# Shaping a minibinder against a DUF1444 family protein

The surface we are looking at belongs to a DUF1444 family protein from Eubacteriales. It combines an exposed strand edge, hydrophobic side chains and acidic loops, and our 63-residue minibinder covers it with a helix and a strand.

Here is the target: MGGKSKEAEFETYRLRIYPWVREIPEDEEGWRREGYSPEDTPLLSFVDGLMTVFVVHQGEDSYEILKDSMVPDGVSTEMLYQTACENLARDVEFVFSNTLFGGFGVIADGIHEASALCLRHIWETCTQKLEDDVLILVPARDMLLFAPQSDERAVRSMIQFAEQGWMQSRYRVTKKQYRYSRERKELTIYENN

And here is the starting binder: MEDDVKARAYKYDEEKGEFDRDNPTEMDPNIAKRLFKVFGFDETEGFVIKIGDDEKPYLYERV

A model of the two together, with the target as the first chain:
């Protein structure tokens, strides 16, 4: 009696794969802190400085990092990304709320808030509703913030709030800033100058 | 549990120009807890974005 093929086993969890957003480590020590290797783990850089790792939901709050050995030969990393984003958009409800400090916060399950950065339709909708580009901060897994780029007070307050989130978070992502351009329909790293 | 937060969502009624307080939806307790502990006091406005849908504003109220 043989076990399931890799393809058959993949189909048992394909709909439970989600994208998690991480800052790309700059050196070997950074990769050791992540706890997985780019040599055996599917990774996709979807914007400068950030990557997606893929996780399989195992139940309740348990997730396993998807490894190359689990992926059938016919499934590319780009296909994983599309599948993971489709699963995310289907399974997680994202509430977009005004904040007391200006700008907006993204609220979901405390696990996938940062993952919403991968969902392009969100940013297209937000920039159209706000009639502006948005500055986006993602200091932690459970903290994704944005504000109209031209609202200077909201942006300053949001940056201060994000600094607190970075310092207090157990699951840091990045201190880098990002922008979604309404005109270009493009997420890019934001540099002041 | 003592740190559970209950909250309601009211959809905006464009015909009346106000939030529909007569037809509340209960929020997922985990979302409510996070929303009101992190971003809101007792009440805040927001929206939900879904693929292919135009989203309407919601008023979120802590019970």
């Amino acid at each position: 009696m043989g076990g399931k093929s890799k393809e058959a086993e993949f189909e048992t969890y394909r709909l439970r794969i989600y994208p998690w957003v991480r800052e790309i480590p700059e050196d070997e020590e950074g990769w050791r802190r992540e706890g997985y290797s780019p040599e055996d783990t599917p990774l996709l850089s979807f914007v400068d400085g950030l990557m997606t790792v893929f996780v399989v939901h195992q139940g309740e709050d348990s997730y396993e990092i998807l490894k190359d050995s689990m992926v059938p030969d016919g499934v590319s990393t780009e296909m994983l990304y599309q599948t993971a984003c489709e699963n995310l958009a289907r399974d997680v409800e994202f509430v977009f709320s005004n904040t007391l400090f200006g700008g907006f916060g993204v609220i979901a399950d405390g696990i996938h808030e940062a993952s919403a950065l991968c969902l392009r339709h969100i940013w297209e909708t937000c920039t159209q509703k706000l009639e502006d580009d948005v500055l986006i901060l993602v200091p932690a897994r459970d903290m994704l913030l944005f504000a109209p780029q031209s609202d200077e007070r909201a942006v300053r307050s949001m940056i201060q709030f994000a600094e607190q989130g970075w310092m207090q978070s157990r699951y840091r992502v990045t201190k880098k800033q990002y922008r979604y351009s309404r005109e270009r329909k493009e997420l890019t790293i934001y540099e002041n100058n | 549990m003592e740190d559970d937060v209950k909250a309601r969502a009211y959809k905006y009624d464009e015909e009346k120009g106000e939030f529909d307080r007569d037809n509340p939806t209960e929020m997922d307790p985990n979302i409510a807890k996070r929303l009101f502990k992190v971003f809101g006091f007792d009440e805040t406005e927001g929206f939900v974005i879904k693929i292919g849908d135009d989203e309407k504003p919601y008023l979120y109220e802590r019970v």

Every structure and effect on binding we discuss comes from computer prediction, without measurement. Each round changes the best design so far and is compared with it.

## Round 1: L35S

We begin in the binder's helix, where Leu35 rests against target Ile107. With serine there, computed binding goes down, and we keep the starting design. The variant has no reliable placement, probably because a small polar side chain covers isoleucine poorly.

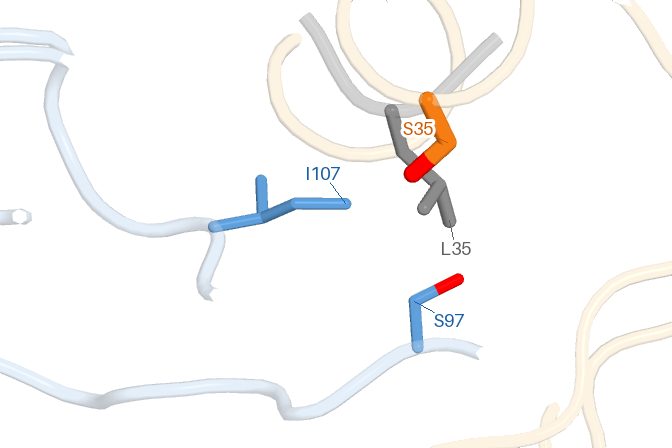
L35S near target Ser97 and Ile107, with the old side chain gray, the new one orange and target residues blue. Throughout, dashed lines are the polar contacts of just the one model drawn; the text goes by what most predictions agree on, which may be fewer bonds.

## Round 2: R34Q/L35V/I49K/E55D

Binder Arg34 forms salt bridges with target Glu113 and Asp142, while Leu35 meets target Ile107. Binder Ile49 lies against target Phe96 and Thr125, and Glu55 grazes target Lys129. The variant comes out behind in the prediction and is dropped. Its position is uncertain; lost charge pairing and a lysine in a hydrophobic spot are both plausible causes.

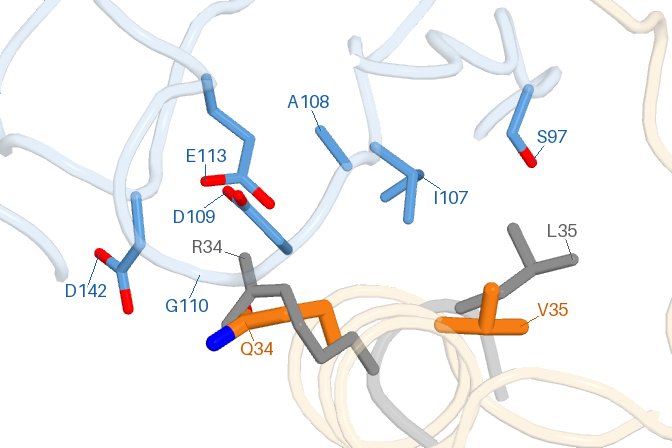
R34Q/L35V near target Ile107, Glu113 and Asp142.

## Round 3: K50I

Lys50, in a binder loop, only brushes target Glu93. Isoleucine is expected to hurt, so lysine stays. No dependable arrangement emerges, and that faint contact hardly explains why, though positive charge may suit this acidic neighborhood.

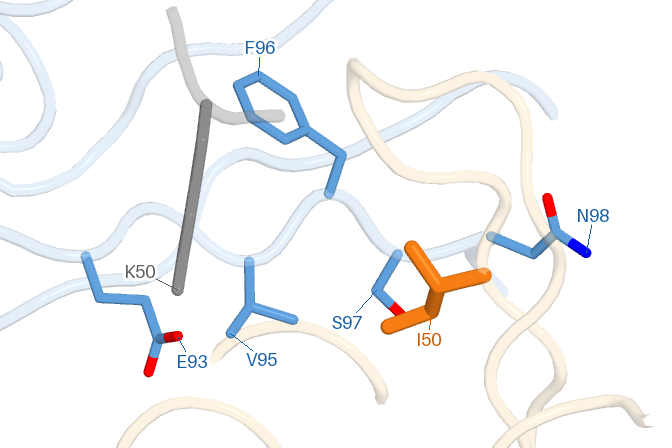
K50I laid onto the earlier design's pose, near target Glu93 and Val95.

## Round 4: L35Y

Back to binder Leu35 and its target partner Ile107. The tyrosine version is predicted to bind more weakly, and we discard it. It cannot be placed with confidence. Since serine also loses, the site seems to want a hydrophobic side chain of moderate size.

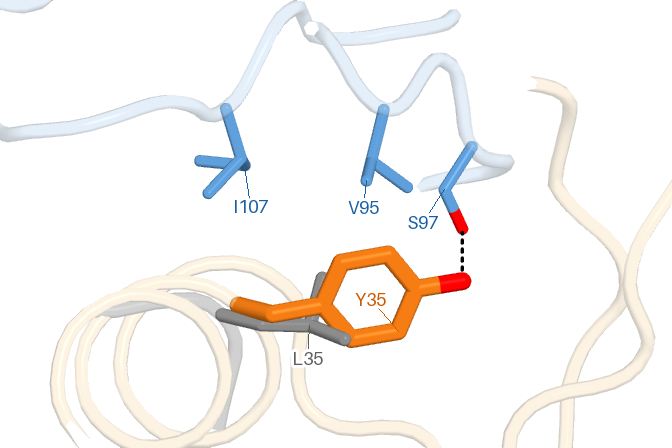
L35Y near target Val95, Ser97 and Ile107.

## Round 5: N30K/I31P/V48R/Y60F

In the binder's helix, Asn30 has no steady partner and Ile31 touches target Ala108. On its strands, Val48 meets target Glu93 and Tyr60 meets target Val95. Computed binding goes up, and we carry all four changes forward.

Lys30 now lies against target Asp109, Pro31 covers target Ile107 and Ala108, and Arg48 forms a salt bridge with target Glu93. Phe60 keeps its predecessor's contact, while binder Phe39 loses part of its packing. Better charge matching is a likely contributor, but we cannot credit any single change.

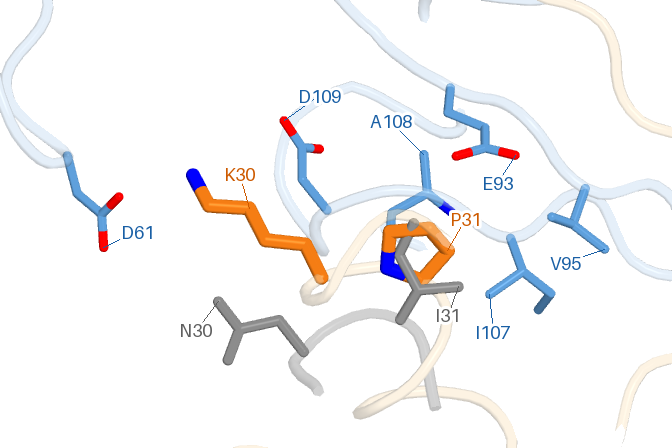
I31P/N30K near target Ile107, Ala108 and Asp109.

## Round 6: E14P/P31I/E45P/R48V

Binder Glu14 has no regular contact, Pro31 covers target Ile107 and Ala108, Glu45 pairs backbones with target Asn98, and Arg48 bridges to target Glu93. This combination falls far behind in the prediction and is rejected. It has no convincing placement. Proline lacks a backbone amide hydrogen, so Pro45 may disrupt strand pairing, and valine cannot form the salt bridge.

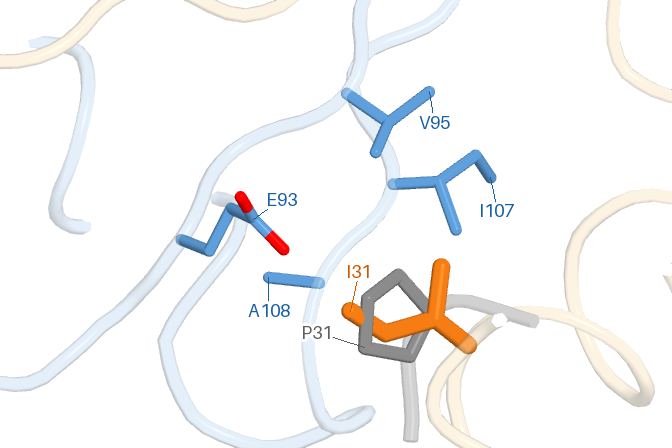
P31I near target Glu93, Ile107 and Ala108.

## Round 7: F41E/F60L

Binder Phe41 sits against target Leu100, and Phe60 against target Val95. Replacing both sends computed binding sharply down, so the rings stay. The complex is poorly defined; a charge beside leucine, or less coverage of valine, could be responsible.

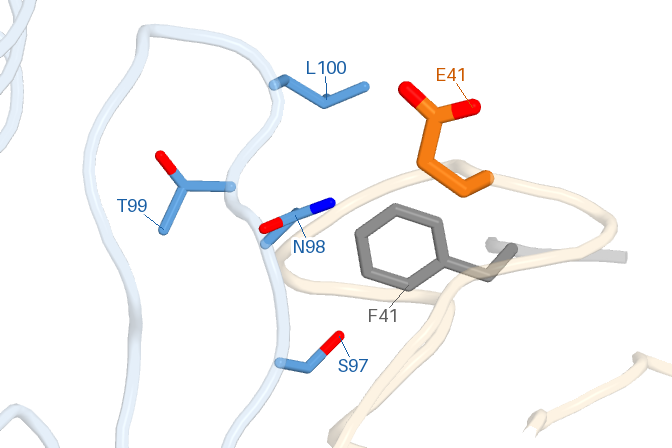
F41E near target Asn98, Thr99 and Leu100.

## Round 8: L35G/R48L

These changes replace binder Leu35, against target Ile107, and Arg48, paired with target Glu93. The pair is expected to hurt badly and is set aside. No trustworthy pose remains, plausibly because glycine removes packing and loosens the helix while leucine removes a charge pair.

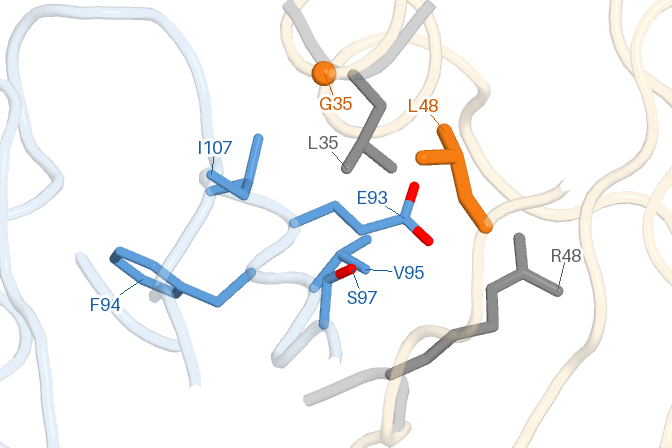
L35G/R48L laid onto the earlier design's pose, near target Glu93 and Ile107.

## Round 9: P57Y

Pro57, on the binder's last strand, makes no lasting target contact. With tyrosine, the design is predicted to bind more tightly and becomes the best design so far. Tyr57 hydrogen-bonds to target Asn98, and binder Phe47 gains packing against target Phe104. The longer, polar-tipped side chain probably reaches where proline cannot.

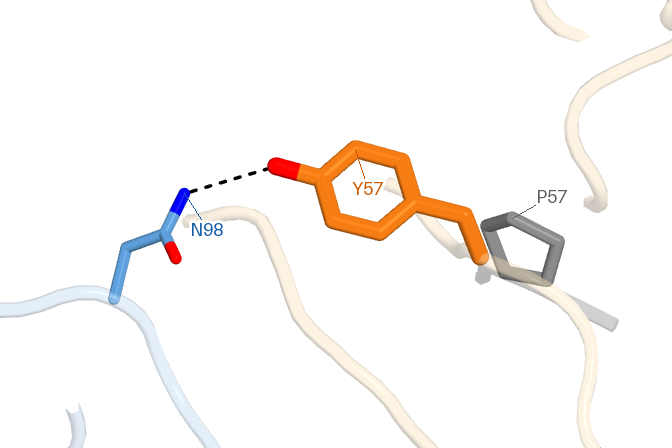
P57Y near target Asn98.

## Round 10: K30E

Binder Lys30 lies against target Asp109. Reversing its charge lowers computed binding, so we retain lysine. Glu30 still touches the aspartate, which suggests repulsion, and binder Tyr57 loses its hydrogen bond to target Asn98.

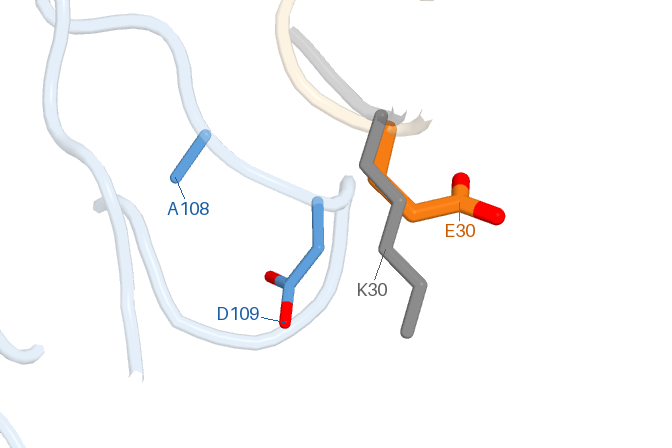
K30E near target Ala108 and Asp109.

## Round 11: I49L/I51W

Binder Ile49 pairs backbones with target Phe94 and touches target Phe96 and Ile122; binder Ile51 meets target Ala89. The variant comes out ahead in the prediction, and we adopt both changes. Leu49 preserves the pairing and packs against target Phe94 and Ile122, while Trp51 lies against target Arg90. A broad ring suits arginine's long side chain, though either change could supply the gain.

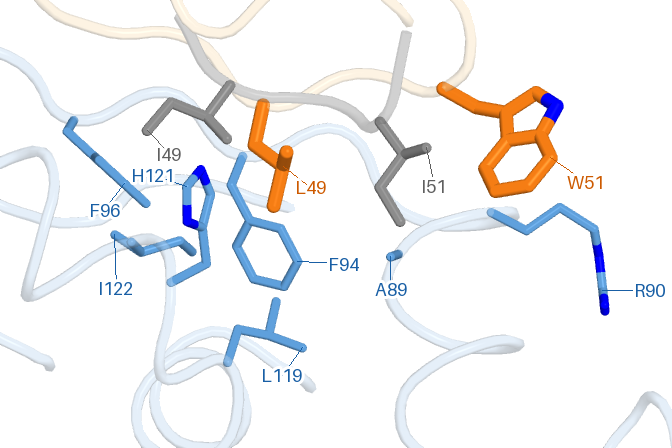
I49L/I51W near target Arg90, Phe94 and Ile122.

## Round 12: L49I/E55V

Binder Leu49 contacts target Phe94 and Ile122, and Glu55, in a binder loop, hydrogen-bonds to target His121 and Thr125. Together the changes are expected to help, giving a new best design so far. Ile49 adds target Phe96 to those contacts, and Val55 packs against target Thr125. Fuller hydrophobic coverage may outweigh the lost hydrogen bonds.

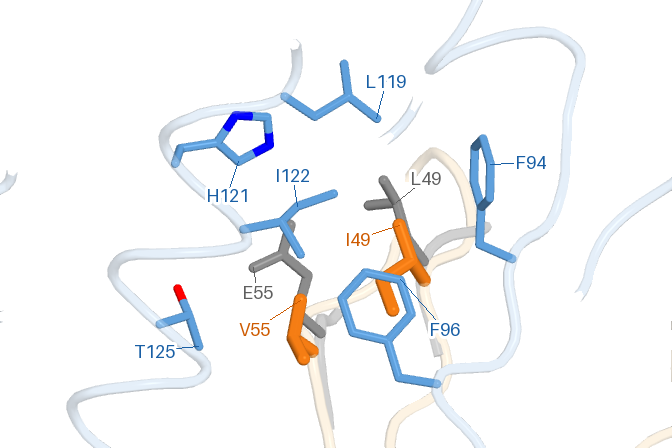
L49I/E55V near target Phe94, Phe96, Ile122 and Thr125.

## Round 13: G52E

Gly52 sits in a binder loop with no consistent target contact. Computed binding goes down with glutamate, and glycine stays. Glu52 finds no partner either, but binder Trp51 loses target Ala89 and binder Pro31 loses target Ile107. Perhaps the loop needs glycine's flexibility.

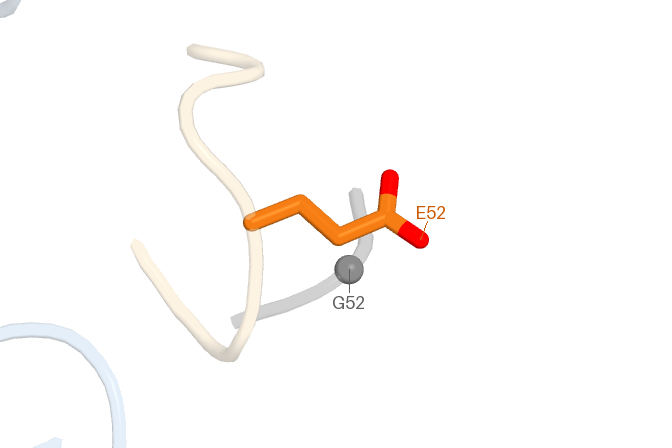
G52E, with no target residue close enough to be drawn.

## Round 14: D28N/F41Y/G46T/F60Y

Binder Asp28 makes a backbone hydrogen bond to target Glu93, and Phe60 touches target Val95. Binder Phe41 and Gly46 only skim the target around Asn98. This design is predicted to bind much more weakly, so we leave it. Its placement is unresolved; threonine might crowd the paired strands, but the cause is not isolated.

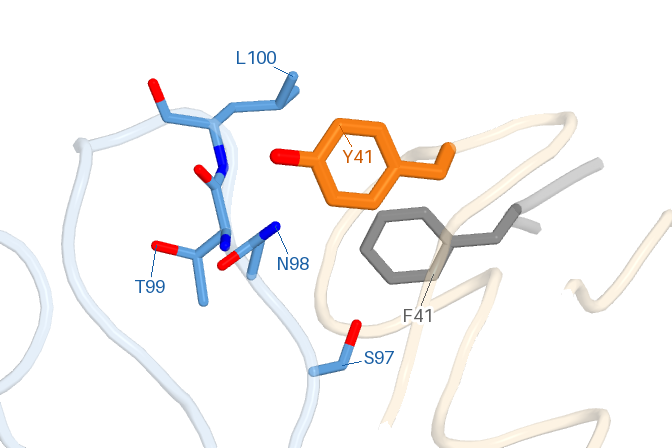
F41Y near target Asn98, Thr99 and Leu100.

## Round 15: R34M/L35F/F39V/F47Y

Binder Arg34 bridges to target Glu113 and Asp142, while Leu35 and Phe39 share target Ile107. Binder Phe47 nestles among target Phe96, Phe104, Cys126, Lys129 and Leu130. The prediction puts this variant far behind, and we keep none of it. No credible pose appears, possibly because salt bridges vanish, helix packing changes and a hydroxyl enters a largely hydrophobic pocket.

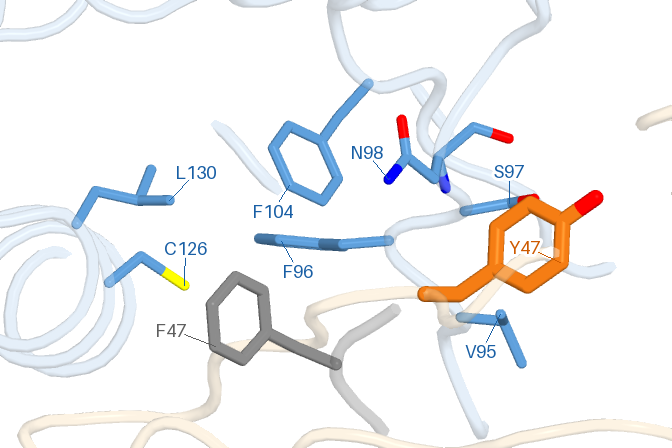
F47Y laid onto the earlier design's pose, near target Phe96, Phe104, Cys126 and Leu130.

## Round 16: D22E/P31I

Binder Asp22 has no stable target partner; Pro31 touches target Glu93, Ile107 and Ala108. Computed binding is essentially unchanged, and the best design so far stands. Glu22 remains unengaged, while Ile31 trades target Ile107 for Val95. Position 31 apparently accepts either side chain, which points toward the other changes in round 6.

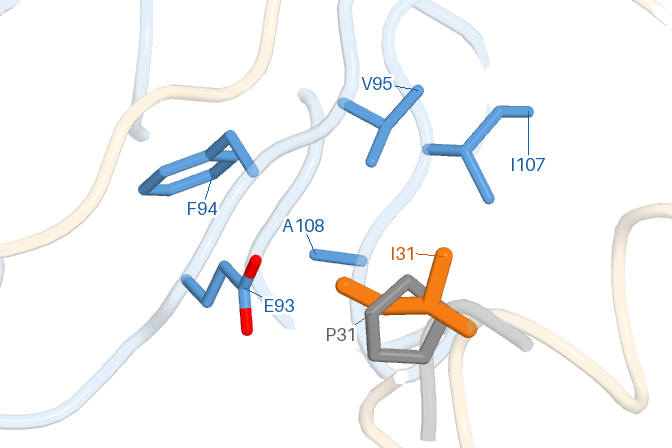
P31I near target Glu93, Val95, Ile107 and Ala108.

## Round 17: D28K

Binder Asp28 lies close to the like-charged target Glu93 and makes a backbone hydrogen bond to it. With lysine, computed binding drops steeply, so aspartate stays. Lys28 merely grazes target Asp91 and Glu93, and the binder's Pro31, Leu35 and Thr44 all lose contacts. Aspartate often caps the start of a helix, and that role may outweigh charge here.

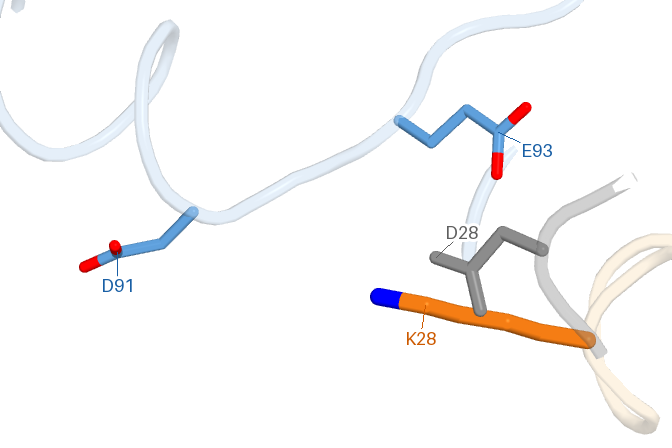
D28K near target Asp91 and Glu93.

## Round 18: D28K/T44V

The same change at binder Asp28, beside target Glu93, now accompanies one at Thr44, which hydrogen-bonds to target Ser97 and the Asn98 backbone. The result comes out far behind in the prediction and is not kept. Val44 only packs against target Asn98. Lys28 retains the backbone bond this time, so losing that bond cannot explain both results. In both, binder Pro31 and Leu35 lose packing, hinting at a shifted helix.

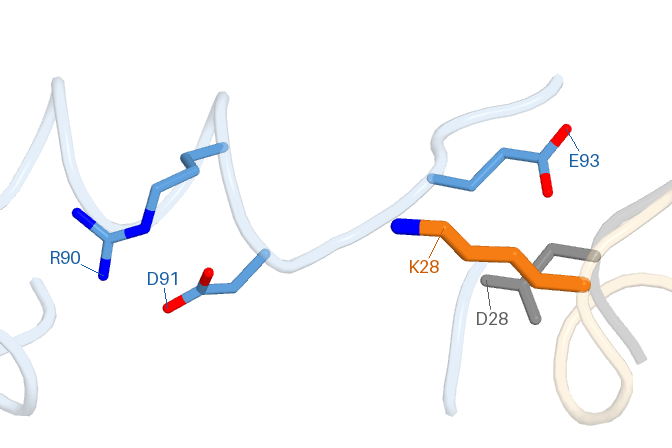
D28K near target Arg90, Asp91 and Glu93.

## The overall best design

The best design comes from round 12 and carries N30K/I31P/V48R/I51W/E55V/P57Y/Y60F. It is predicted to bind much more tightly than the start, with a confidently modelled interface.

Its sequence is: MEDDVKARAYKYDEEKGEFDRDNPTEMDPKPAKRLFKVFGFDETEGFRIKWGDDVKYYLFERV

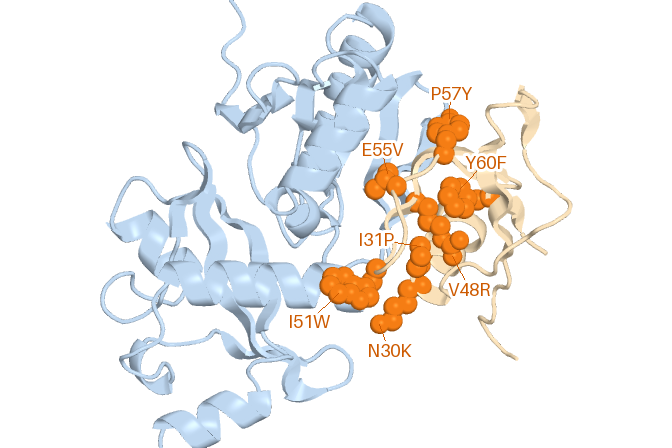
The final complex, with the target pale blue, the binder pale orange and side chains that differ from the start as orange spheres.

## What this target wants

The predictions favor a binder strand whose positions 45, 47 and 49 pair backbones with target Asn98, Phe96 and Phe94. Hydrophobic side chains surround that pairing: binder Phe47 and Ile49 toward the target's helices, and Leu35, Phe39 and Phe60 over target Val95 and Ile107. At the margins, the favored design packs Trp51 and Val55 and hydrogen-bonds through Thr44 and Tyr57.

Positive binder residues suit the acidic rim: Lys30 by target Asp109, Arg34 by Glu113 and Asp142, and Arg48 by Glu93. Charge matching has limits, however, since the predictions prefer aspartate to lysine at binder position 28.

They also argue for keeping binder Lys50 and Gly52, and against glutamate at 30 or a tiny or bulky side chain at 35. Proline in the pairing strand and a hydroxyl on Phe47 look risky too, though we see those only alongside other changes.